Client: The target is a DUF4259 domain-containing protein from Streptomycetaceae: MSDLWDCEDRRMVRVGEFFLAEDDESALRVGPRRSHDFPAVPCDGIYPDEAVLRWEAQLTGTRSTLRDVVPMANDGFTVFAVPEPLCGALAAAGSARLRAAARAWAEAASEPDDEISPANAADLLERVAALAGSRAEEHLDLYCWYFAP

The starting minibinder is: KEYKSAREYYEAYKKGEVPKTEAAMSRKPEIMKALLESMSPEEREKYEKVILKYIKEYEEWKAKQ

Predicted starting complex, target first:
Amino acid sequence: MSDLWDCEDRRMVRVGEFFLAEDDESALRVGPRRSHDFPAVPCDGIYPDEAVLRWEAQLTGTRSTLRDVVPMANDGFTVFAVPEPLCGALAAAGSARLRAAARAWAEAASEPDDEISPANAADLLERVAALAGSRAEEHLDLYCWYFAP
Amino acid sequence: KEYKSAREYYEAYKKGEVPKTEAAMSRKPEIMKALLESMSPEEREKYEKVILKYIKEYEEWKAKQ
């Protein structure tokens, strides 16, 4: 059918950002316009909610329940808080540990139609770790928004 | 509906289970243009064609309402 061919030819938009914000009220206002007042790290082509839980498990041995600020709904948009145990682990981790976690994540989460490059995974994880490391000095928390219109 | 994860949403979307009217609100031209304007060159190369298609599909859908 023509609808099936359109779906196969079309790459669904899946974009997001890890970002610092003062609180949930501030965080929920950040989205596809990409707030200009907060440090942020963009991501695309991944499921960031799964990613943070994998990173947390890899770096701490524990797995939190994600705290939604805006629950994932039919509009394809969500905002969640990054678990504090993960933020602490990211802030404390050295480069070698971050790159090892990124390689493990890329291998485990890569799919034939959604491959995750180990280099891109390492870049993302190192940049998110830098955000996590700066949160306490700024009196901020780490969040992520995700949008799949 | 609220989903447990981004993956659950994506699987529902692929199956056509996301209600068209609610999904269409995310594809309003002003939202899609703002998204494009916020994108890096690399993201734009990847997503511009599909976002422009979303705008066209939204306008066609709205014309039938």

Consultant: All structures and binding effects here are computed predictions, not experimental findings.

Client: The first trial changes binder leucine 35, which rests against target Val15, Pro32 and Phe147, to glycine. Would you keep it or drop it?

Consultant: Drop it; predicted binding suffers greatly. Gly35 only grazes Pro32 and Phe147. Losing the side chain probably leaves this hydrophobic patch unfilled, and glycine may also loosen the helix.

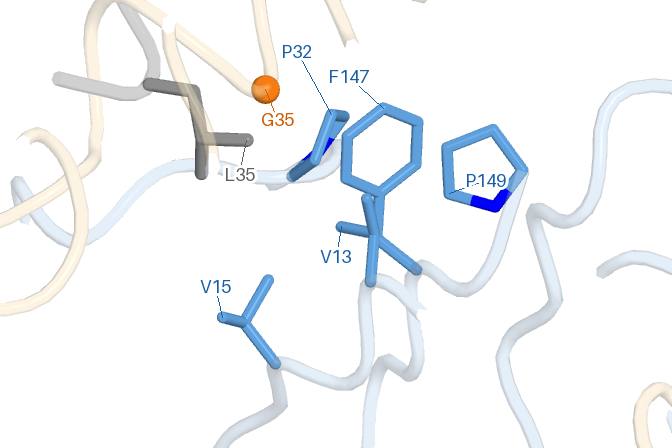
Leucine 35 to glycine near target Val15, Pro32 and Phe147, with the old side chain gray, the new residue orange and target residues blue. Only one of the repeated predictions is pictured each time, with dashes for its possible hydrogen bonds; the description keeps to bonds found in a majority of the models.

Client: Binder Arg7 lies against target Tyr47 and forms salt bridges with Glu50 and Glu111. Is arginine 7 to histidine stronger, weaker or unchanged?

Consultant: Essentially unchanged in predicted binding, so the parent sequence stays. His7 still meets Tyr47 and hydrogen-bonds to Glu50, which may make the salt bridges dispensable.

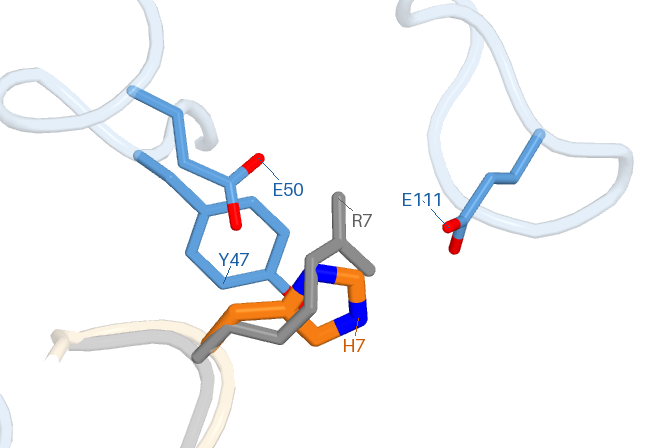
Arginine 7 to histidine, with target Tyr47, Glu50 and Glu111.

Client: Next come lysine 1 to phenylalanine, arginine 27 to leucine and tyrosine 47 to phenylalanine. The old residues hydrogen-bond to target Asn74, Pro149 and Asp44, respectively. True or false: affinity rises?

Consultant: False; predicted affinity falls sharply. No reliable bound arrangement emerges. The latter two side chains lose their hydrogen-bonding groups, but no single substitution can be blamed.

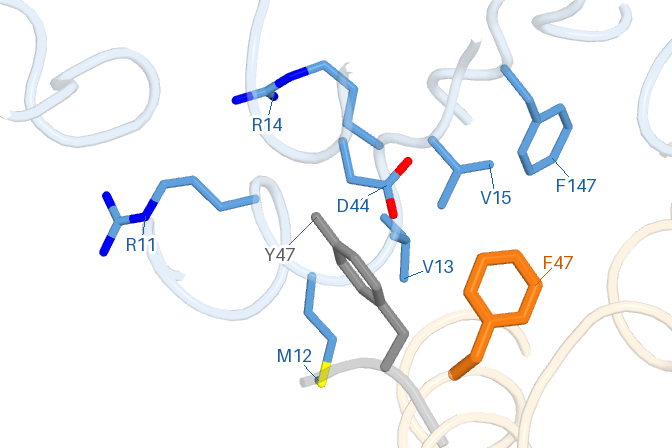
Tyrosine 47 to phenylalanine, with target Val13, Val15 and Asp44.

Client: Binder Val18, in a loop, touches target Asn74. How does valine 18 to leucine compare with the parent sequence?

Consultant: It is predicted to bind about as well. Leu18 merely brushes target Trp5 and Asn74, so the extra bulk apparently finds little to grip.

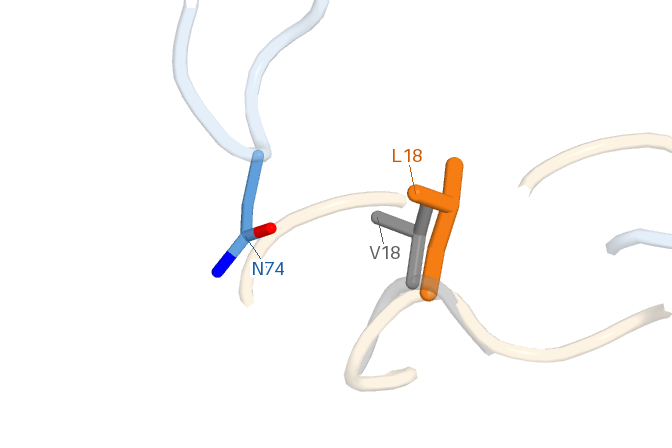
Valine 18 to leucine, with target Asn74.

Client: Take glutamate 2 to phenylalanine, alanine 6 to methionine and glutamate 57 to arginine. Glu2 touches target Pro71, Ala6 touches Tyr146 and bonds through its backbone to Asp49, and Glu57 has no lasting partner. Keep or drop?

Consultant: Either way; predicted binding hardly shifts, and the parent sequence remains. Phe2 adds target Ala73, Met6 reaches Tyr47, Pro48, Thr78 and Phe80, and Arg57 pairs with Asp9. These added contacts bring no evident gain.

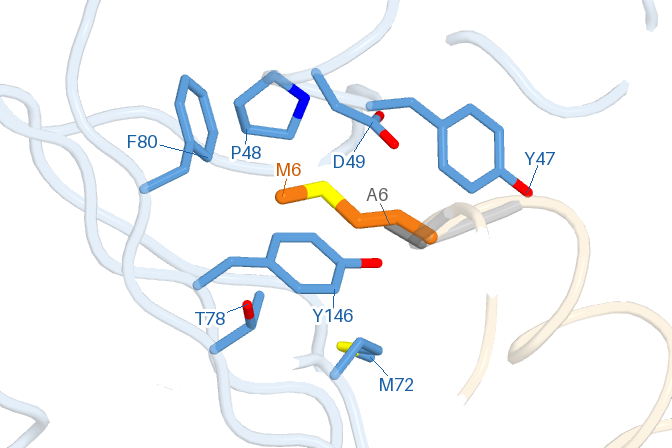
Alanine 6 to methionine, with target Asp49, Phe80 and Tyr146.

Client: What about alanine 6 to leucine alone, at that spot by target Asp49 and Tyr146: stronger, weaker or no change?

Consultant: No appreciable change is predicted. Leu6 retains the backbone bond and adds target Pro48, Met72 and Thr78. The site seems to accept bulk without rewarding it.

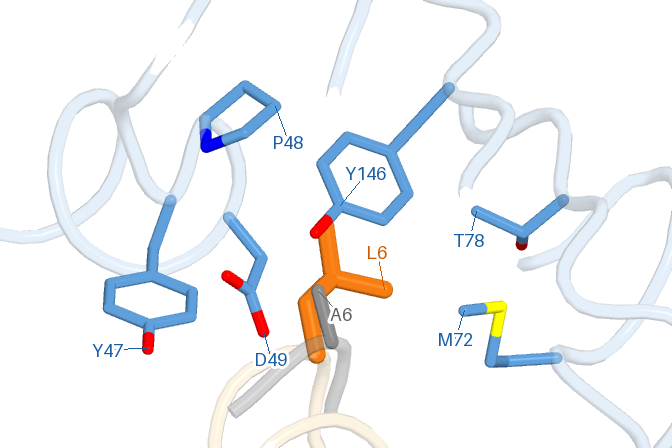
Alanine 6 to leucine, with target Asp49, Met72 and Tyr146.

Client: Binder Glu43 forms a salt bridge with target Arg34 but sits near the negative Asp44. True or false: glutamate 43 to arginine boosts affinity?

Consultant: True, predicted affinity goes up, and this becomes the parent sequence. Arg43 pairs with target Glu17 and Asp44 and leans on Pro42. Turning repulsion into attraction probably outweighs the lost Arg34 bridge.

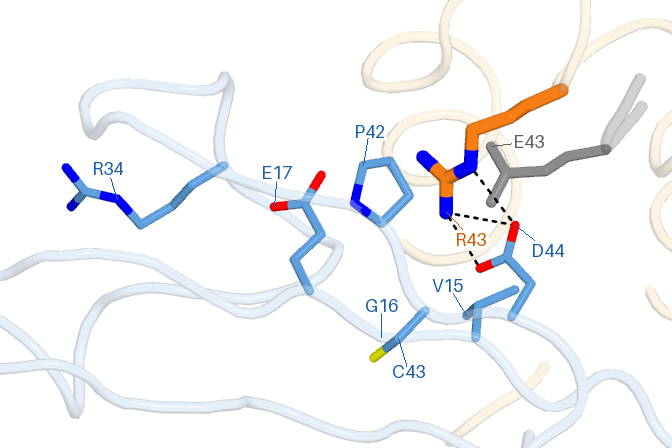
Glutamate 43 to arginine, with target Glu17, Arg34, Pro42 and Asp44.

Client: Now arginine 7 to valine, arginine 43 to isoleucine and glutamate 57 to methionine. Both arginines pair with target acids, while Glu57 has no steady partner. How does this variant bind?

Consultant: Far more weakly than the parent sequence, by prediction, with no dependable placement on the target. Stripping positive charge from both acidic patches is a plausible cause.

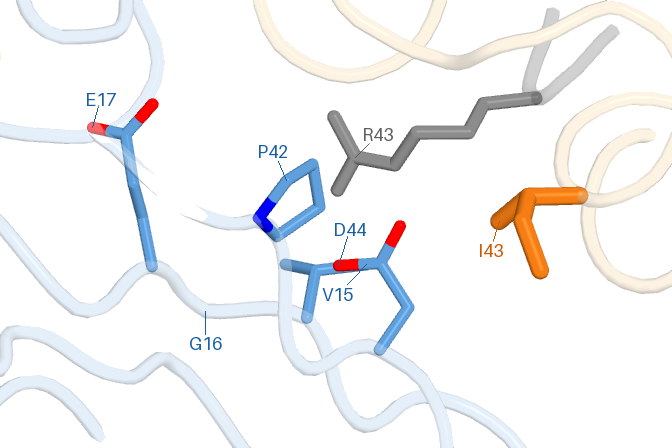
Arginine 43 to isoleucine, with target Glu17, Pro42 and Asp44.

Client: Consider tyrosine 9 to valine, tyrosine 13 to valine and tyrosine 47 to histidine. Tyr9 covers target Met72 through Asn74, Tyr13 touches Met12, and the binder's Tyr47 meets Val13, Val15 and Asp44. Keep or drop?

Consultant: Drop it; predicted binding suffers badly. The binder shifts and both valines lose most or all contact, although His47 still bonds to target Asp44. Shrinking these rings together probably sacrifices too much packing.

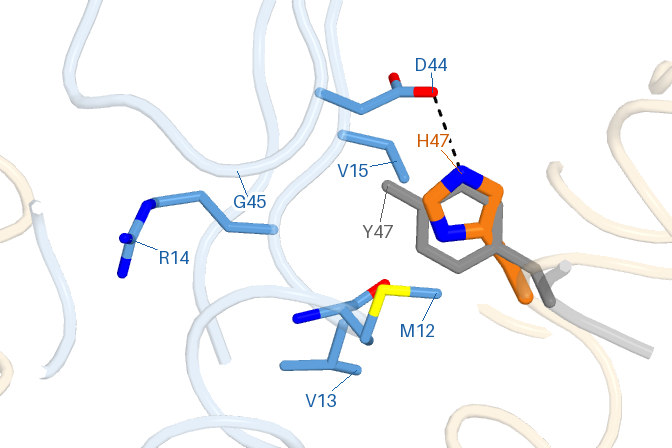
Tyrosine 47 to histidine, with target Met12, Val15 and Asp44.

Client: Sort arginine 7 to tyrosine, lysine 20 to tyrosine and arginine 27 to isoleucine: stronger, weaker or unchanged? Arg7 pairs with target Glu50 and Glu111, Lys20 has no stable contact, and Arg27 bonds to Pro149.

Consultant: A much weaker binder is predicted, without a convincing complex. Lost polar contacts and positive charge may contribute, but the effects cannot be separated.

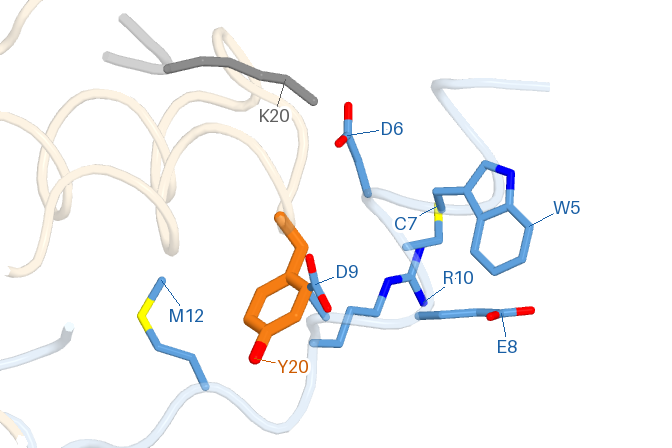
Lysine 20 to tyrosine, laid onto the earlier design's pose, with target Trp5 through Arg10.

Client: Next are tyrosine 3 to histidine, glutamate 22 to proline and valine 50 to alanine. Tyr3 and Glu22 hydrogen-bond to target Asn74, and Val50 touches Val13. True or false: affinity improves?

Consultant: False; predicted affinity drops steeply. The binder moves, His3 bonds to target Asp68 instead, Pro22 has no steady contact, and Ala50 meets Trp5. Releasing the Asn74 loop is a likely contributor.

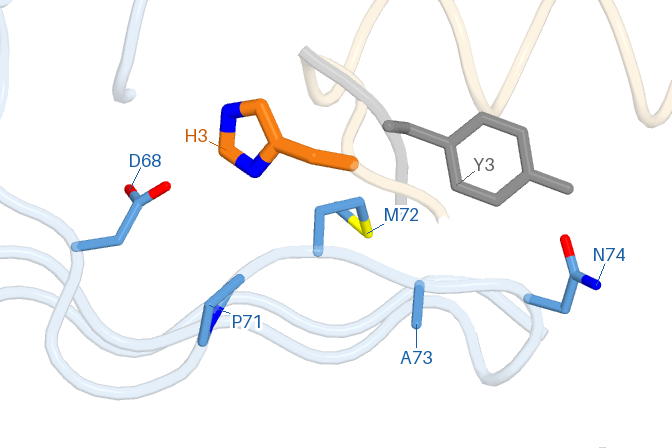
Tyrosine 3 to histidine, with target Asp68, Met72 and Asn74.

Client: Describe tyrosine 10 to histidine, methionine 39 to glutamine and tyrosine 47 to phenylalanine. Tyr10 touches target Met12 and Tyr47, Met39 skims Val15, and binder Tyr47 contacts Val13, Val15 and Asp44.

Consultant: It is expected to bind much more weakly than the parent sequence. His10 keeps its partners and Gln39 skims target Asp44, but Phe47 retains only Val15. That reduced hold may matter, though it is not isolated.

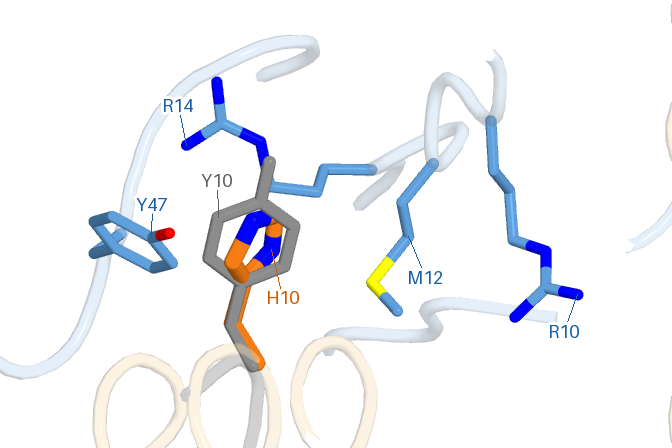
Tyrosine 10 to histidine, with target Met12 and Tyr47.

Client: Would you keep serine 5 to methionine, arginine 7 to glutamate and lysine 53 to asparagine? Ser5 grazes target Asp49 and Met72, Arg7 pairs with Glu50 and Glu111, and Lys53 lies near the like-charged Arg11.

Consultant: Drop them; predicted binding suffers severely, and no trustworthy complex forms. Glu7 would face target acids, so repulsion is a reasonable suspect.

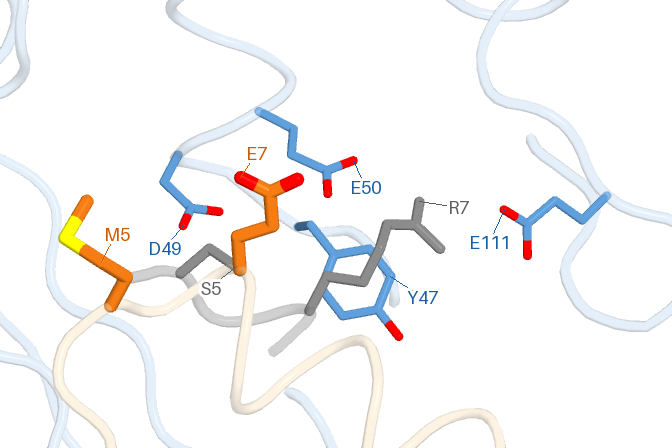
Arginine 7 to glutamate and serine 5 to methionine, laid onto the earlier design's pose, with target Asp49, Glu50 and Glu111.

Client: Binder Arg43 pairs with target Glu17 and Asp44. Which bin suits arginine 43 to histidine: stronger, weaker or no change?

Consultant: Weaker, by prediction. His43 hydrogen-bonds to the backbone of Asp44 but forms no salt bridge. Shorter and mostly neutral, it probably complements these acids less well.

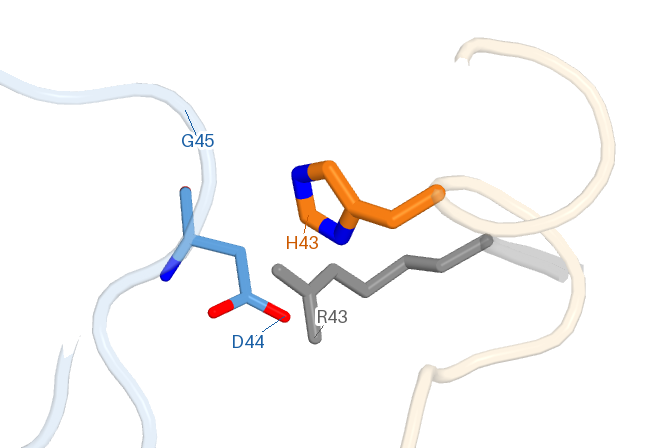
Arginine 43 to histidine, with the old binder laid onto the new pose, beside target Asp44 and Gly45.

Client: Take leucine 35 to glutamate, valine 50 to leucine and tyrosine 54 to aspartate. Leu35 meets target Val15 and Pro32, while Val50 and Tyr54 share Val13. True or false: affinity increases?

Consultant: False; predicted affinity goes far down. The binder repositions, with Glu35 pairing with target Arg34, Leu50 touching Asp9 and Asp54 pairing with Arg10. The new salt bridges apparently cannot replace hydrophobic packing.

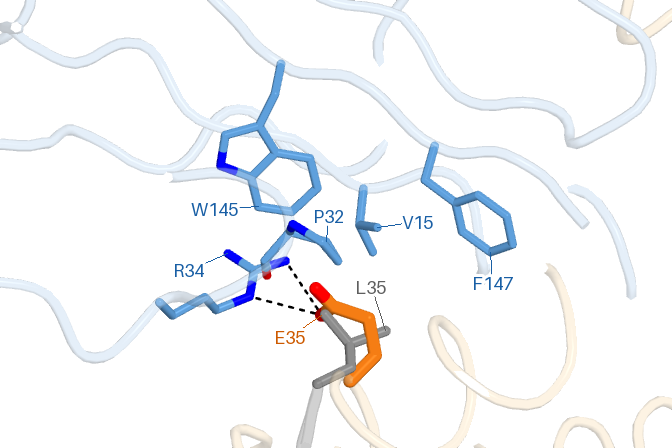
Leucine 35 to glutamate, with target Val15, Pro32, Arg34 and Phe147.

Client: How does the binder fare with tyrosine 13 to valine, leucine 35 to glutamine and arginine 43 to glutamine? The originals contact target Met12, the Val15 patch and the acids Glu17 and Asp44, respectively.

Consultant: Modelled binding is far weaker than for the parent sequence. Val13 and Gln35 still touch target Met12 and Val15, but Gln43 scarcely reaches Asp44. Lost charge pairing and a polar group on a hydrophobic patch could both hurt.

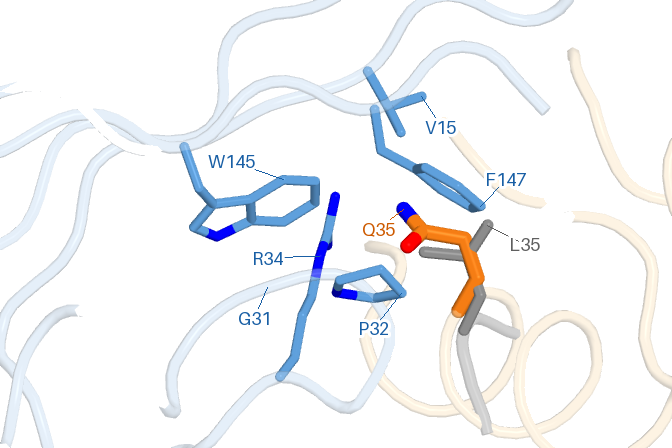
Leucine 35 to glutamine, with target Val15, Pro32 and Phe147.

Client: Now alanine 6 to threonine, tyrosine 10 to phenylalanine and tyrosine 13 to leucine. Ala6 sits by target Tyr47, Asp49 and Tyr146, and both tyrosines touch Met12. Keep or drop?

Consultant: Keep them; predicted binding improves, making this the parent sequence. Thr6 adds a hydrogen bond to target Asp49, Phe10 contacts Met12, Arg14, Tyr47 and Ala148, and Leu13 stays on Met12. Binder Arg43 loses its Glu17 bridge. The added bond and closer packing may both help, but the credit belongs to the set.

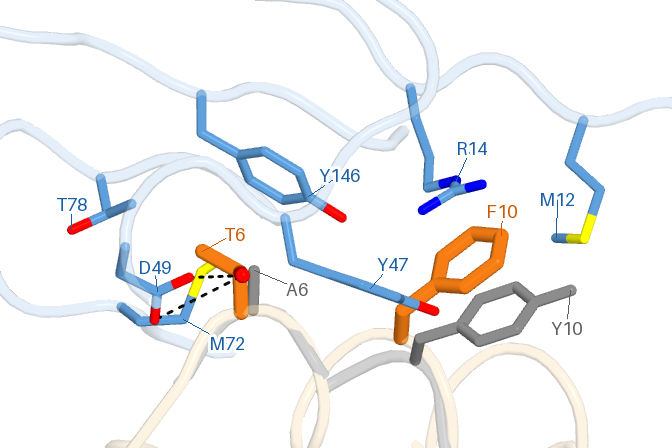
Alanine 6 to threonine and tyrosine 10 to phenylalanine, with target Met12, Tyr47, Asp49 and Tyr146.

Client: Binder Arg27 lies against target Pro149 and bonds to its backbone. Is arginine 27 to serine stronger, weaker or unchanged?

Consultant: Weaker in the predictions. Ser27 bonds to target Asp75 instead, and binder Tyr3 loses its hold on Asn74. Serine is probably too short to secure Pro149.

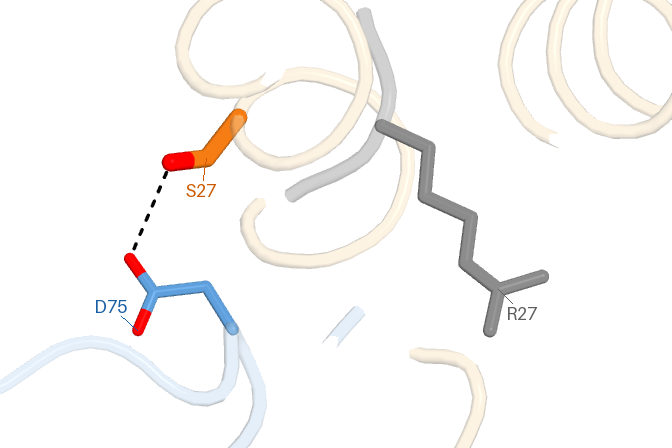
Arginine 27 to serine, with the old binder laid onto the new pose, beside target Asp75.

Client: Which design is best overall?

Consultant: The one combining glutamate 43 to arginine, alanine 6 to threonine, tyrosine 10 to phenylalanine and tyrosine 13 to leucine. It is predicted to bind better than the start, with a confidently modelled interface.

Its sequence is: KEYKSTREYFEALKKGEVPKTEAAMSRKPEIMKALLESMSPERREKYEKVILKYIKEYEEWKAKQ

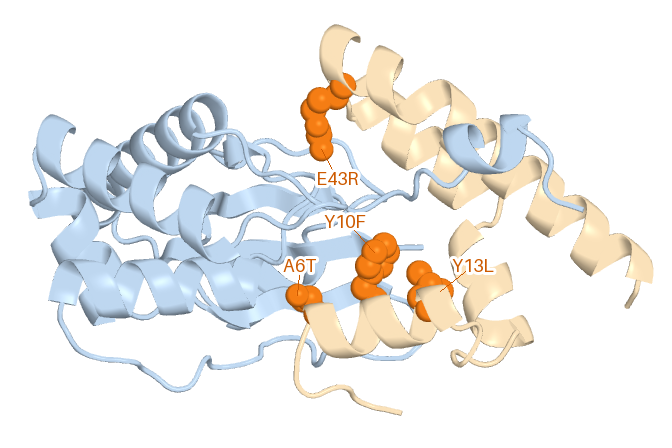
The final complex, with the target pale blue, the binder pale orange and side chains that differ from the start as orange spheres.

Client: What does this target want from a binder?

Consultant: The predictions favor leucine at binder position 35 against target Val15, Pro32 and Phe147, arginine at 43 beside Asp44, and arginine at 27 reaching Pro149. Single substitutions support each. As a group, they favor threonine at 6 by target Asp49, with hydrophobic phenylalanine at 10 and leucine at 13 over Met12.

Less directly, they favor retaining binder Tyr3, Tyr9 and Glu22 around target Asn74, and binder Tyr47, Val50 and Tyr54 around target Val13. Position 7 accepts arginine or histidine, both able to bond to target Glu50.

Avoid glycine at 35 and shortening the arginines at 27 and 43. Polar residues at 35 and an acid at 7 also look unfavorable, though they appear only in combinations. Extra hydrophobic bulk at 6 or 18 brings no predicted gain.